The site on this DUF86 domain-containing protein, from a Phycisphaerales bacterium, poses a problem of mixed chemistry. Its helices and a short loop set valine, isoleucine and proline beside charged and polar groups. A binder has to cover the greasy parts while compensating any polar group that it cuts off from water.

Target sequence: MPHKRDDIVILADMLAFAQEVVEFVDGKSWDEYESDTQLRRAVERSVELIGEAARRISREFENSHPDIPWNKIIVQRHRLAHEYDVLDDGIIWSVAIKYVPELITQITPIIDQHTKKSDSTH

Starting nanobody (VHH): QVQLQESGGGLVQAGGSLRLSCAASGNISSISVMGWYRQAPGKEREFVAGITSNAPFYADSVKGRFTISRDNAKNTVYLQMNSLKPEDTAVYYCAAVGKKKPKFYWGQGTQVTVSS

Predicted complex (target, then binder):
């Protein structure tokens, strides 16, 4: 097997990008999002980065966390990277306000549990 | 540090309603998402509902029956549970996620029991 980055480090990258999305859309309505091209591009980029990081998670880790929708995350990155001319702003908005916050609730406990183990006295 | 204090659990007949409350205190400006999880006997803890400043979001099993809302003045999140079913029986935990530090905060849990 090729060497991979530590899965927890990759999860931390995913969390950071996910929290960017939440920050960008904080207090925004659909109408504000739809009319603000700069906001849409910022959200799209951070969503793409979540998926790019998710592609690097080991198969073993994915299999041990099946409640995280790995395939959906990676497919969304593929659309943003390769199918930009057919992007649906409504779908990206739904990702930003529903699925990204849900992902945060899924990955943060894993990172938090690992941090507590790392903080244990030797 | 964030403290979460739940209330509102109890026993209810199938088809009935309950409203859970979760009061947050401490460094609440550091929270990005608040929500609810539940754990039935012999099962793993599962997501129920969450809320940000933009919108609520729900697990498929509770969509249309449960409503999450927030009172920012009281730093309190509510879970209105309608059309309750026996399979909704669980300990319900309030949860919050920290913004910068990957910290997950749990409440103590409140029992919800739905009788047939």
């Amino acid at each position: 097997m090729p060497h991979k980055r530590d899965d927890i480090v990759i999860l931390a990258d995913m969390l950071a990008f996910a929290q960017e999305v939440v920050e960008f859309v904080d207090g925004k309505s659909w109408d504000e999002y739809e009319s603000d091209t700069q906001l849409r591009r910022a959200v799209e980029r951070s969503v793409e980065l979540i998926g790019e990081a998710a592609r690097r998670i080991s198969r073993e880790f994915e299999n041990s966390h099946p409640d995280i929708p790995w395939n959906k995350i990676i497919v969304q990155r593929h659309r943003l990277a390769h199918e930009y001319d057919v992007l649906d702003d409504g779908i990206i908005w739904s990702v930003a306000i529903k699925y990204v916050p849900e992902l945060i609730t899924q990955i943060t406990p894993i990172i938090d549990q690992h941090t507590k183990k790392s903080d244990s006295t030797h | 540090q964030v403290q979460l204090q739940e209330s509102g659990g109890g026993l209810v007949q199938a088809g009935g309603s309950l409203r859970l409350s979760c009061a947050a205190s401490g460094n609440i400006s550091s929270i990005s998402v608040m929500g609810w999880y539940r754990q039935a006997p012999g099962k793993e803890r599962e997501f129920v509902a969450g809320i940000t400043s933009n919108a609520p979001f729900y697990a498929d099993s509770v969509k249309g029956r449960f409503t999450i809302s927030r009172d920012n003045a009281k730093n309190t999140v509510y879970l209105q549970m309608n059309s309750l079913k026996p399979e909704d029986t669980a300990v319900y935990y309030c949860a919050a996620v920290g913004k910068k530090k990957p910290k997950f905060y749990w409440g103590q849990g409140t029992q919800v029991t739905v009788s047939s």

All structures and changes in binding described here come from computation, not experiment. Residues are numbered sequentially along each chain, without an antibody scheme. Each variant is built on, and compared with, the best design so far, called the baseline.

## Lysine at 104

What does F104K, which trades a ring for a charge in the binder's CDR3, do to binding?

Prediction: The variant is expected to bind more weakly. Phe104 rests against target Thr108 and Pro109, whereas the lysine variant cannot be placed reliably. A charged tip plausibly suits this patch less well than hydrocarbon does.

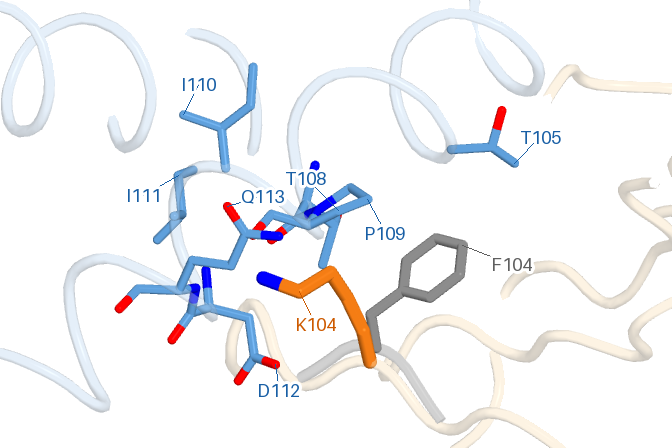
F104K is overlaid on the earlier pose near target Thr108, Pro109 and Asp112, with the old side chain gray, the new one orange and target residues blue. The close-ups each come from a single predicted structure, whose polar contacts are dashed; the discussion ignores those that don't recur across predictions.

## Isoleucine at 104

How does a branched hydrocarbon fare in the same place, with F104I?

Prediction: Computed affinity is higher, and this becomes the baseline. Isoleucine keeps the contact with target Pro109 and exchanges Thr108 for Asp112, while binder Ser32 gains a hydrogen bond to target Gln19. The position apparently welcomes a nonpolar group without needing a ring.

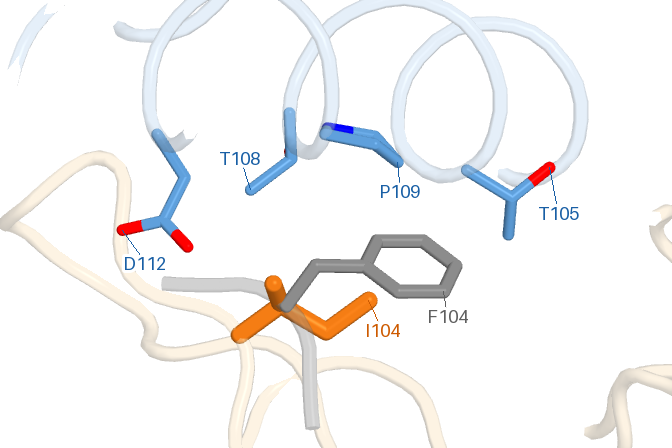
F104I is shown with target Thr108, Pro109 and Asp112.

## Aspartate at 54

What happens when N54D turns an amide in CDR2 into an acid?

Prediction: The swap is expected to reduce affinity sharply. Asn54 hydrogen-bonds to the target backbone at Val25 and Lys28 and lies against target Val25 and Ile97. Aspartate holds no lasting contact, and binder Ser53 loses its bond to target Gly27. The shapes are similar, so the likely causes are the lost hydrogen-bond donor and the cost of burying a charge.

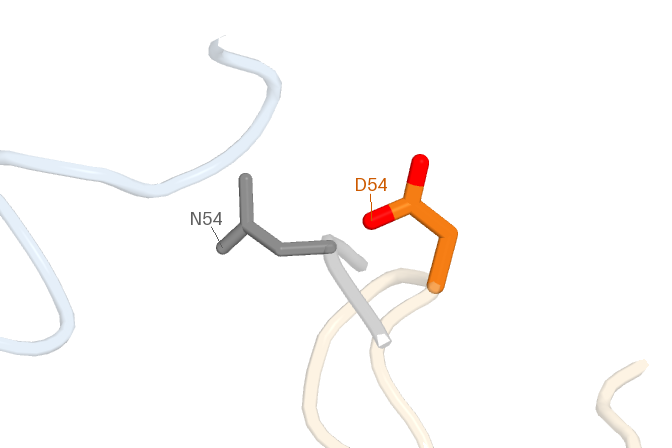
N54D is shown with the old binder overlaid on the new pose.

## Glutamate at 97

How does the interface respond to V97E, a longer, acidic side chain in CDR3?

Prediction: It underperforms in silico. Like valine, glutamate touches target Ile104 and Thr108, and it adds a hydrogen bond to the latter. However, binder Ser32 loses its bond to target Gln19. The new bond may not repay the cost of stripping water from a carboxylate.

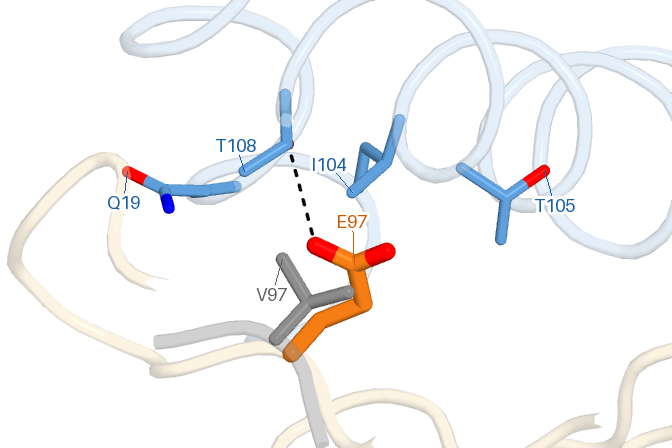
V97E is shown with target Gln19, Ile104 and Thr108.

## Isoleucine at 32, histidine at 52

What follows from enlarging residues in both CDR1 and CDR2, with S32I/T52H?

Prediction: Modelled affinity is much lower. Ile32 trades the bond to target Gln19 for contact with Val22 and Asp26. His52 stays on target Pro101, also touching Val22 and bonding to its backbone. Meanwhile, binder Asn54 loses both backbone bonds and its contact with target Ile97. Added bulk may dislodge that asparagine, though neither swap can be blamed alone.

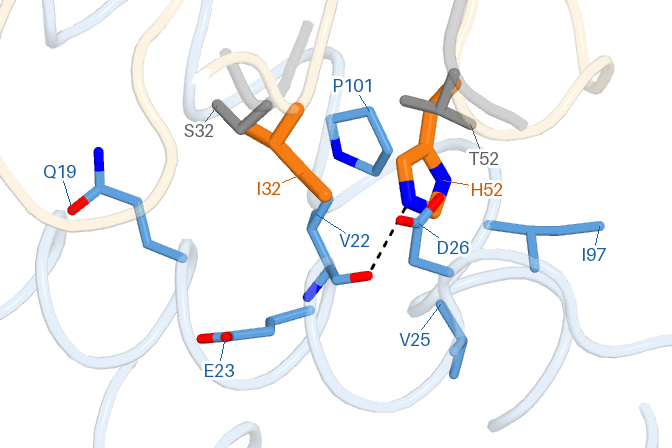
S32I/T52H is shown with target Gln19, Val22, Asp26 and Pro101.

## Lysine at 53, arginine at 54

Do two neighbouring positive charges in CDR2, S53K/N54R, help or hinder?

Prediction: The pair is expected to be strongly deleterious. In the baseline, Ser53 bonds to target Asp26 and the Gly27 backbone, beside the backbone bonds of binder Asn54. The variant has no trustworthy pose, so it is only an inference that long side chains cannot reproduce this close fit.

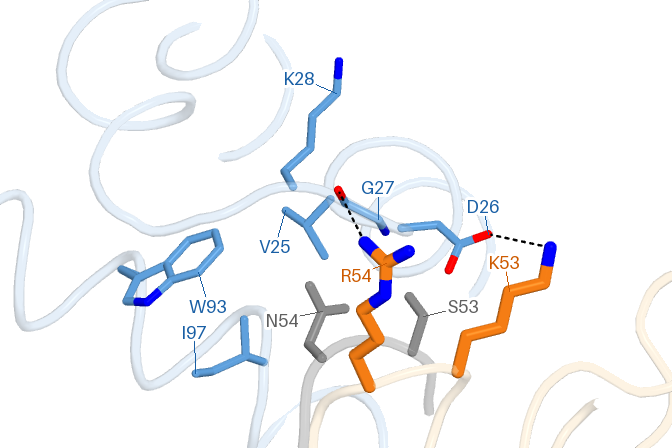
S53K/N54R is shown with target Val25, Asp26, Gly27 and Lys28.

## Arginine at 100

Does exchanging one positive side chain for another in CDR3, K100R, matter?

Prediction: The swap is neutral in silico and is not kept. Lys100 forms a salt bridge with target Glu23, while arginine finds no stable partner. That bridge seems to contribute little here, as is common for ion pairs exposed to water.

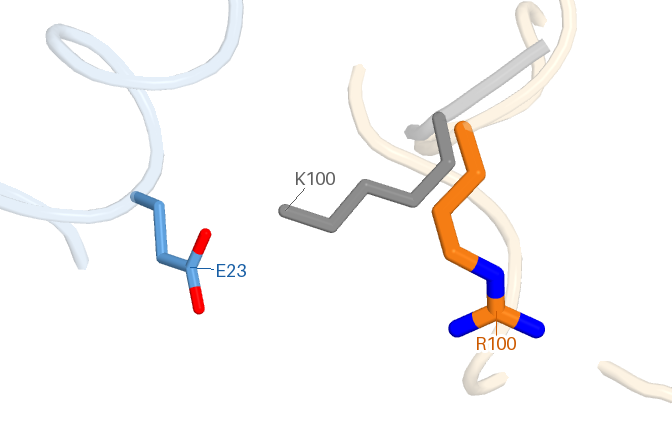
K100R is shown with target Glu23.

## Asparagine at 52, arginine at 98

What comes of T52N/G98R, which puts an amide in CDR2 and a long cation in CDR3?

Prediction: Binding is expected to be weaker. Residue 52 still touches target Pro101, and the backbone of residue 98 still bonds to target Gln19. Binder Trp106 gains contact with target Pro109, while binder Ser32 loses its bond to Gln19. These shifts single out neither swap.

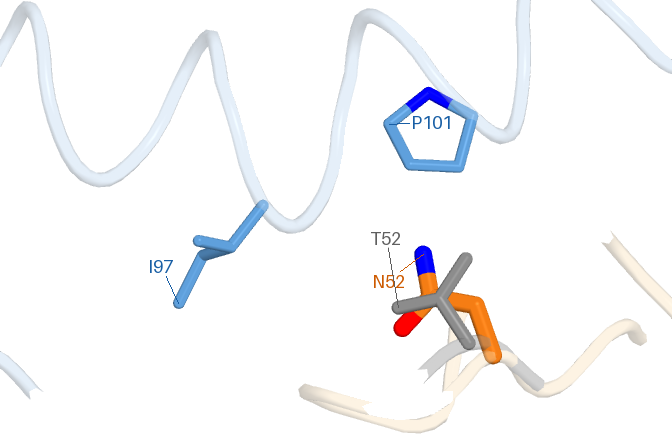
T52N is shown with target Ile97 and Pro101.

## Arginines at 52 and 54

How does CDR2 fare with two arginines, T52R/N54R?

Prediction: The variant underperforms badly in silico. No dependable pose emerges to replace the contact of Thr52 with target Pro101 or the backbone bonds of binder Asn54. Crowding and charge repulsion are both possible causes.

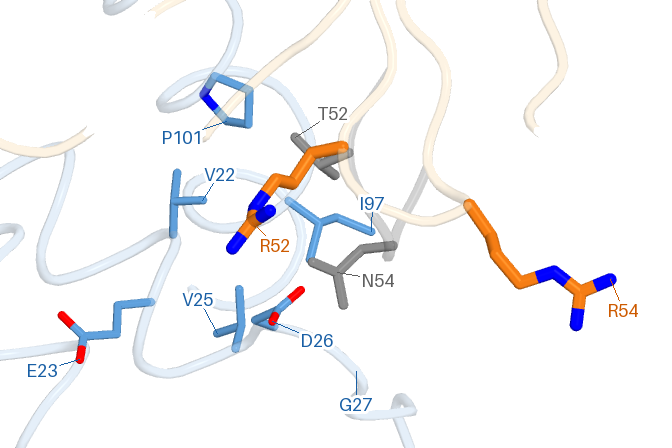
T52R/N54R is overlaid on the earlier pose near target Val25, Ile97 and Pro101.

## Serine at 54

What about N54S, which keeps this CDR2 residue neutral and polar but shortens it?

Prediction: Computed affinity is lower. Serine retains the bond to the target's Val25 backbone and the contact with Ile97, but neither bonds to Lys28 nor nestles against Val25. It appears too short to do all that the amide does.

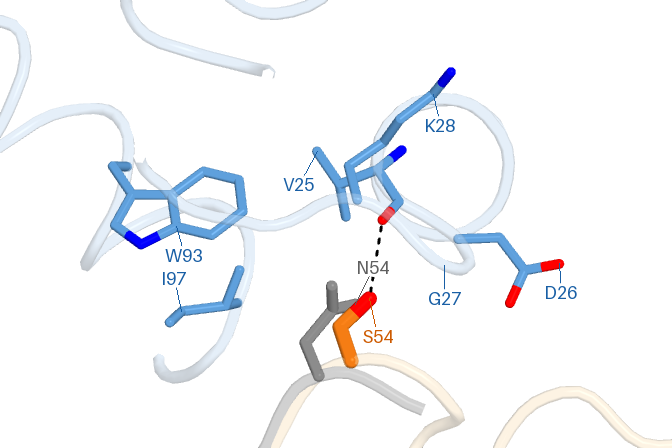
N54S is shown with target Val25, Lys28 and Ile97.

## Histidine at 53

What does a polar ring do next door in CDR2, with S53H?

Prediction: Modelled affinity is about the same, so serine stays. Histidine preserves the hydrogen bond to target Asp26 and leans on that residue, but gives up the bond to the Gly27 backbone. Gain and loss may roughly cancel.

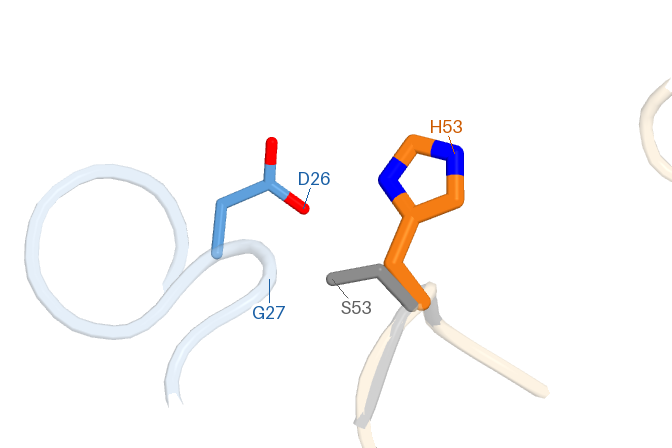
S53H is shown with target Asp26 and Gly27.

## Arginine at 103

Does K103R, a swap that conserves charge in CDR3, shift binding?

Prediction: It is expected to be neutral, and the baseline stands. Both side chains only graze target Thr108 and Asp112, which probably leaves little to gain or lose.

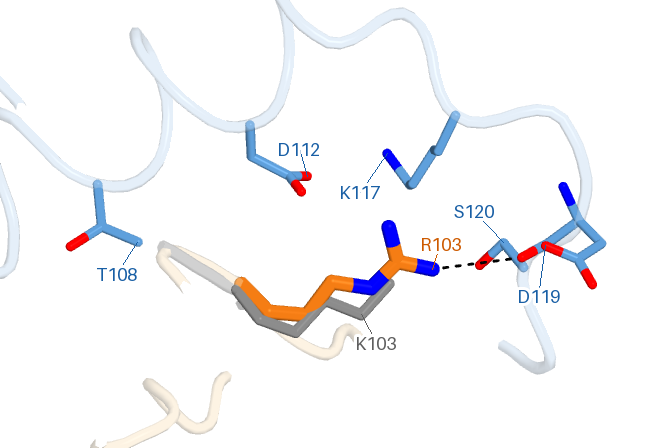
K103R is shown with target Thr108 and Asp112.

## Tryptophan at 57

What is the effect of a larger aromatic ring in CDR2, F57W?

Prediction: The swap is expected to reduce affinity. Tryptophan covers target Pro101, Glu102 and Thr105 as phenylalanine does, and adds a hydrogen bond to Thr105. Elsewhere, binder Tyr37 and Ile104 gain packing, while binder Ser32 loses its bond to target Gln19. The larger ring may shift the binder, but the contacts do not clearly explain the result.

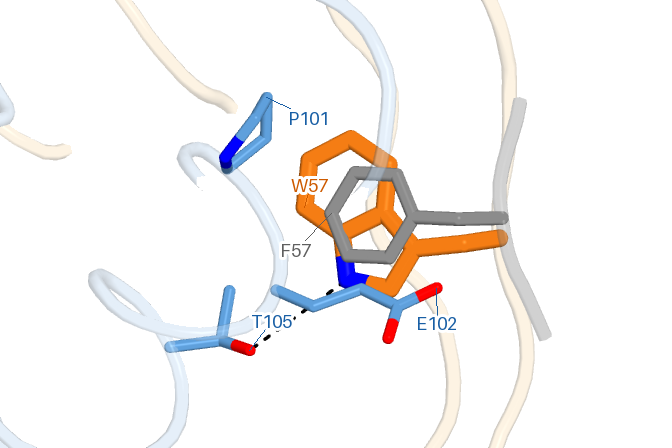
F57W is shown with target Pro101, Glu102 and Thr105.

## Glutamate at 101

What happens when K101E reverses a charge in CDR3?

Prediction: The variant outperforms the baseline in silico and replaces it, carrying F104I along. Neither lysine nor glutamate touches the target consistently, so contacts offer no explanation. Longer-range electrostatics or altered loop shape might contribute.

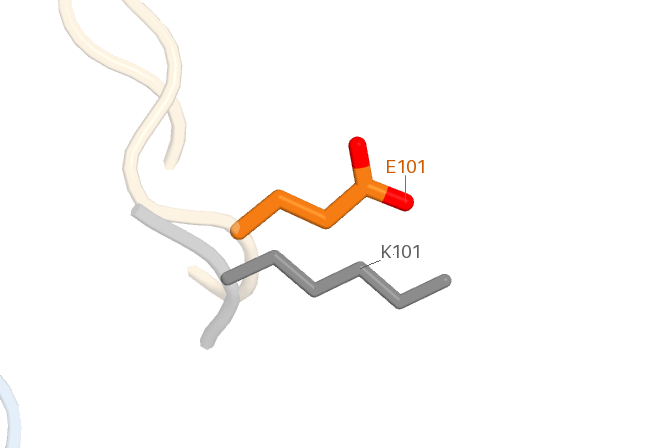
K101E is shown with no target residue near enough to draw.

## Leucines at 54 and 104

How does N54L/I104L fare, with a leucine in each of CDR2 and CDR3?

Prediction: The pair is computed to be deleterious. Leu54 lies against target Val25, Gly27 and Ile97 but cannot make the amide's hydrogen bonds, and binder Ser53 loses its bond to Gly27. Leu104 keeps target Pro109 and adds Thr108. The lost bonds are the likelier cause, although the swaps are not tested separately.

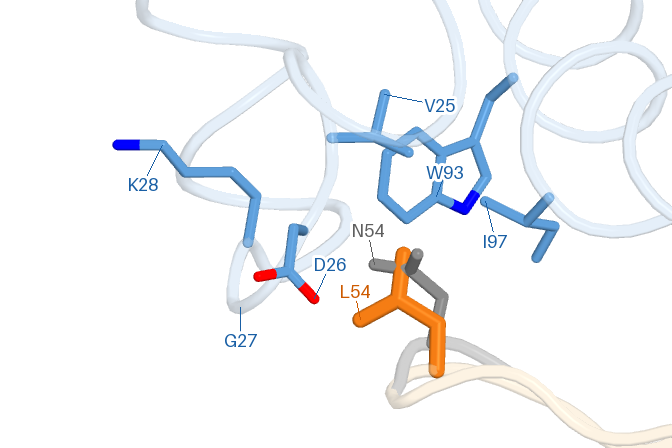
N54L is shown with target Val25, Gly27 and Ile97.

## Arginine at 100, beside glutamate

What does K100R do now that its CDR3 neighbour is Glu101?

Prediction: Computed affinity is essentially unchanged, and the swap is set aside. In this baseline Lys100 has no stable partner, and arginine merely brushes target Glu23, apparently too lightly to matter.

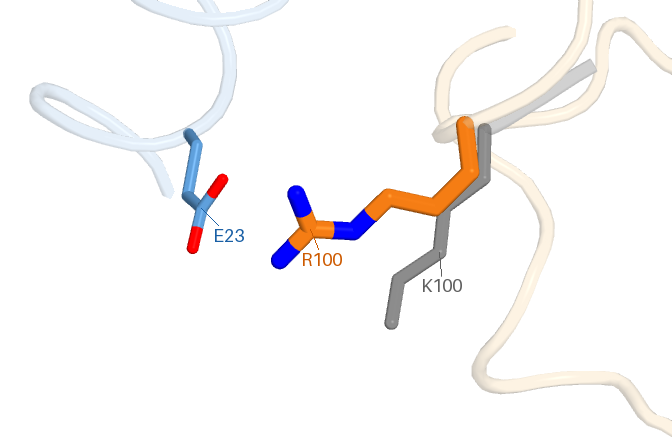
K100R is shown beside target Glu23.

## Proline at 98, arginine at 100

What if that arginine comes with a CDR3 proline, as G98P/K100R?

Prediction: The variant is expected to bind more tightly and becomes the baseline. Pro98 keeps glycine's backbone bond to target Gln19, Arg100 now forms a salt bridge with target Glu23, and the backbone of binder Glu101 also bonds to Gln19. In exchange, binder Ser32, Val97 and Pro102 lose contact with target Gln19, Thr108 and Ile111, respectively.

Since K100R alone is neutral, proline seems to matter, by itself or together with arginine. Its ring restricts the backbone and may hold the loop in a useful shape.

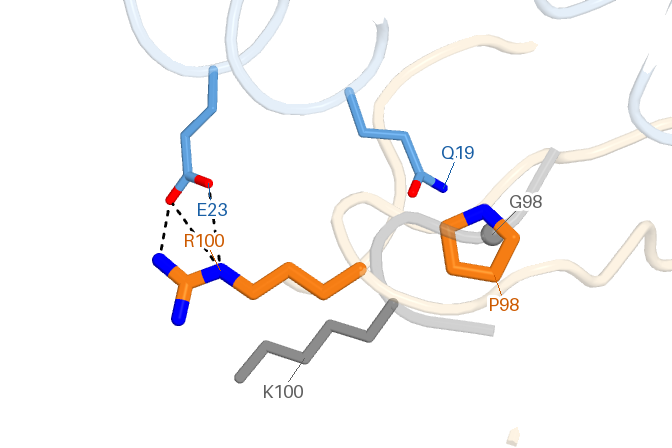
G98P/K100R is shown with target Gln19 and Glu23.

## Phenylalanine at 100

How does an aromatic ring serve at this CDR3 position, with R100F?

Prediction: Modelled affinity is lower. Phenylalanine rests on target Glu23 but cannot pair with its charge. Binder Lys99 takes over the salt bridge and binder Val97 regains target Thr108, yet these apparently fail to make up for the arginine.

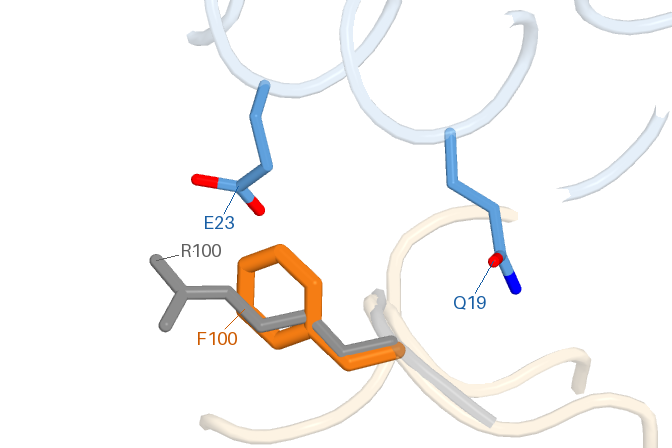
R100F is shown with target Gln19 and Glu23.

## What the target favors

The best design overall carries G98P/K100R/K101E/F104I. It is predicted to bind much more tightly than the starting nanobody, through a confidently modelled interface.

Final sequence: QVQLQESGGGLVQAGGSLRLSCAASGNISSISVMGWYRQAPGKEREFVAGITSNAPFYADSVKGRFTISRDNAKNTVYLQMNSLKPEDTAVYYCAAVPKREPKIYWGQGTQVTVSS

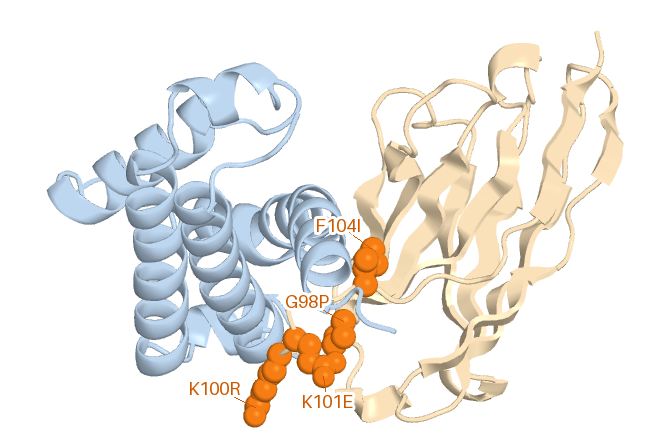
The whole final complex is shown with the target pale blue, the binder pale orange and the changed side chains as orange spheres.

In CDR2, the predictions favor precise hydrogen bonding to the target's stretch from Val25 to Lys28. Binder Asn54 supplies a neutral amide there, and every variant that replaces it does worse. Binder position 53 accepts serine or histidine, both of which bond to target Asp26.

Along the target helix from Pro101 to Asp112, the predictions favor moderately sized, largely nonpolar side chains: binder Thr52, Phe57, Val97 and Ile104, supported by the untested Val33, Tyr37 and Phe47. In CDR3 they favor Pro98 together with a positive Arg100, giving backbone bonding to target Gln19 and a salt bridge to target Glu23, and they prefer glutamate to lysine at binder position 101.

On the binder, they disfavor charge at 54, glutamate at 97, lysine at 104, tryptophan at 57, phenylalanine at 100 and the tested pairs that enlarge residue 52. An extra contact is no guarantee of higher predicted affinity, especially when existing hydrogen bonds disappear with it.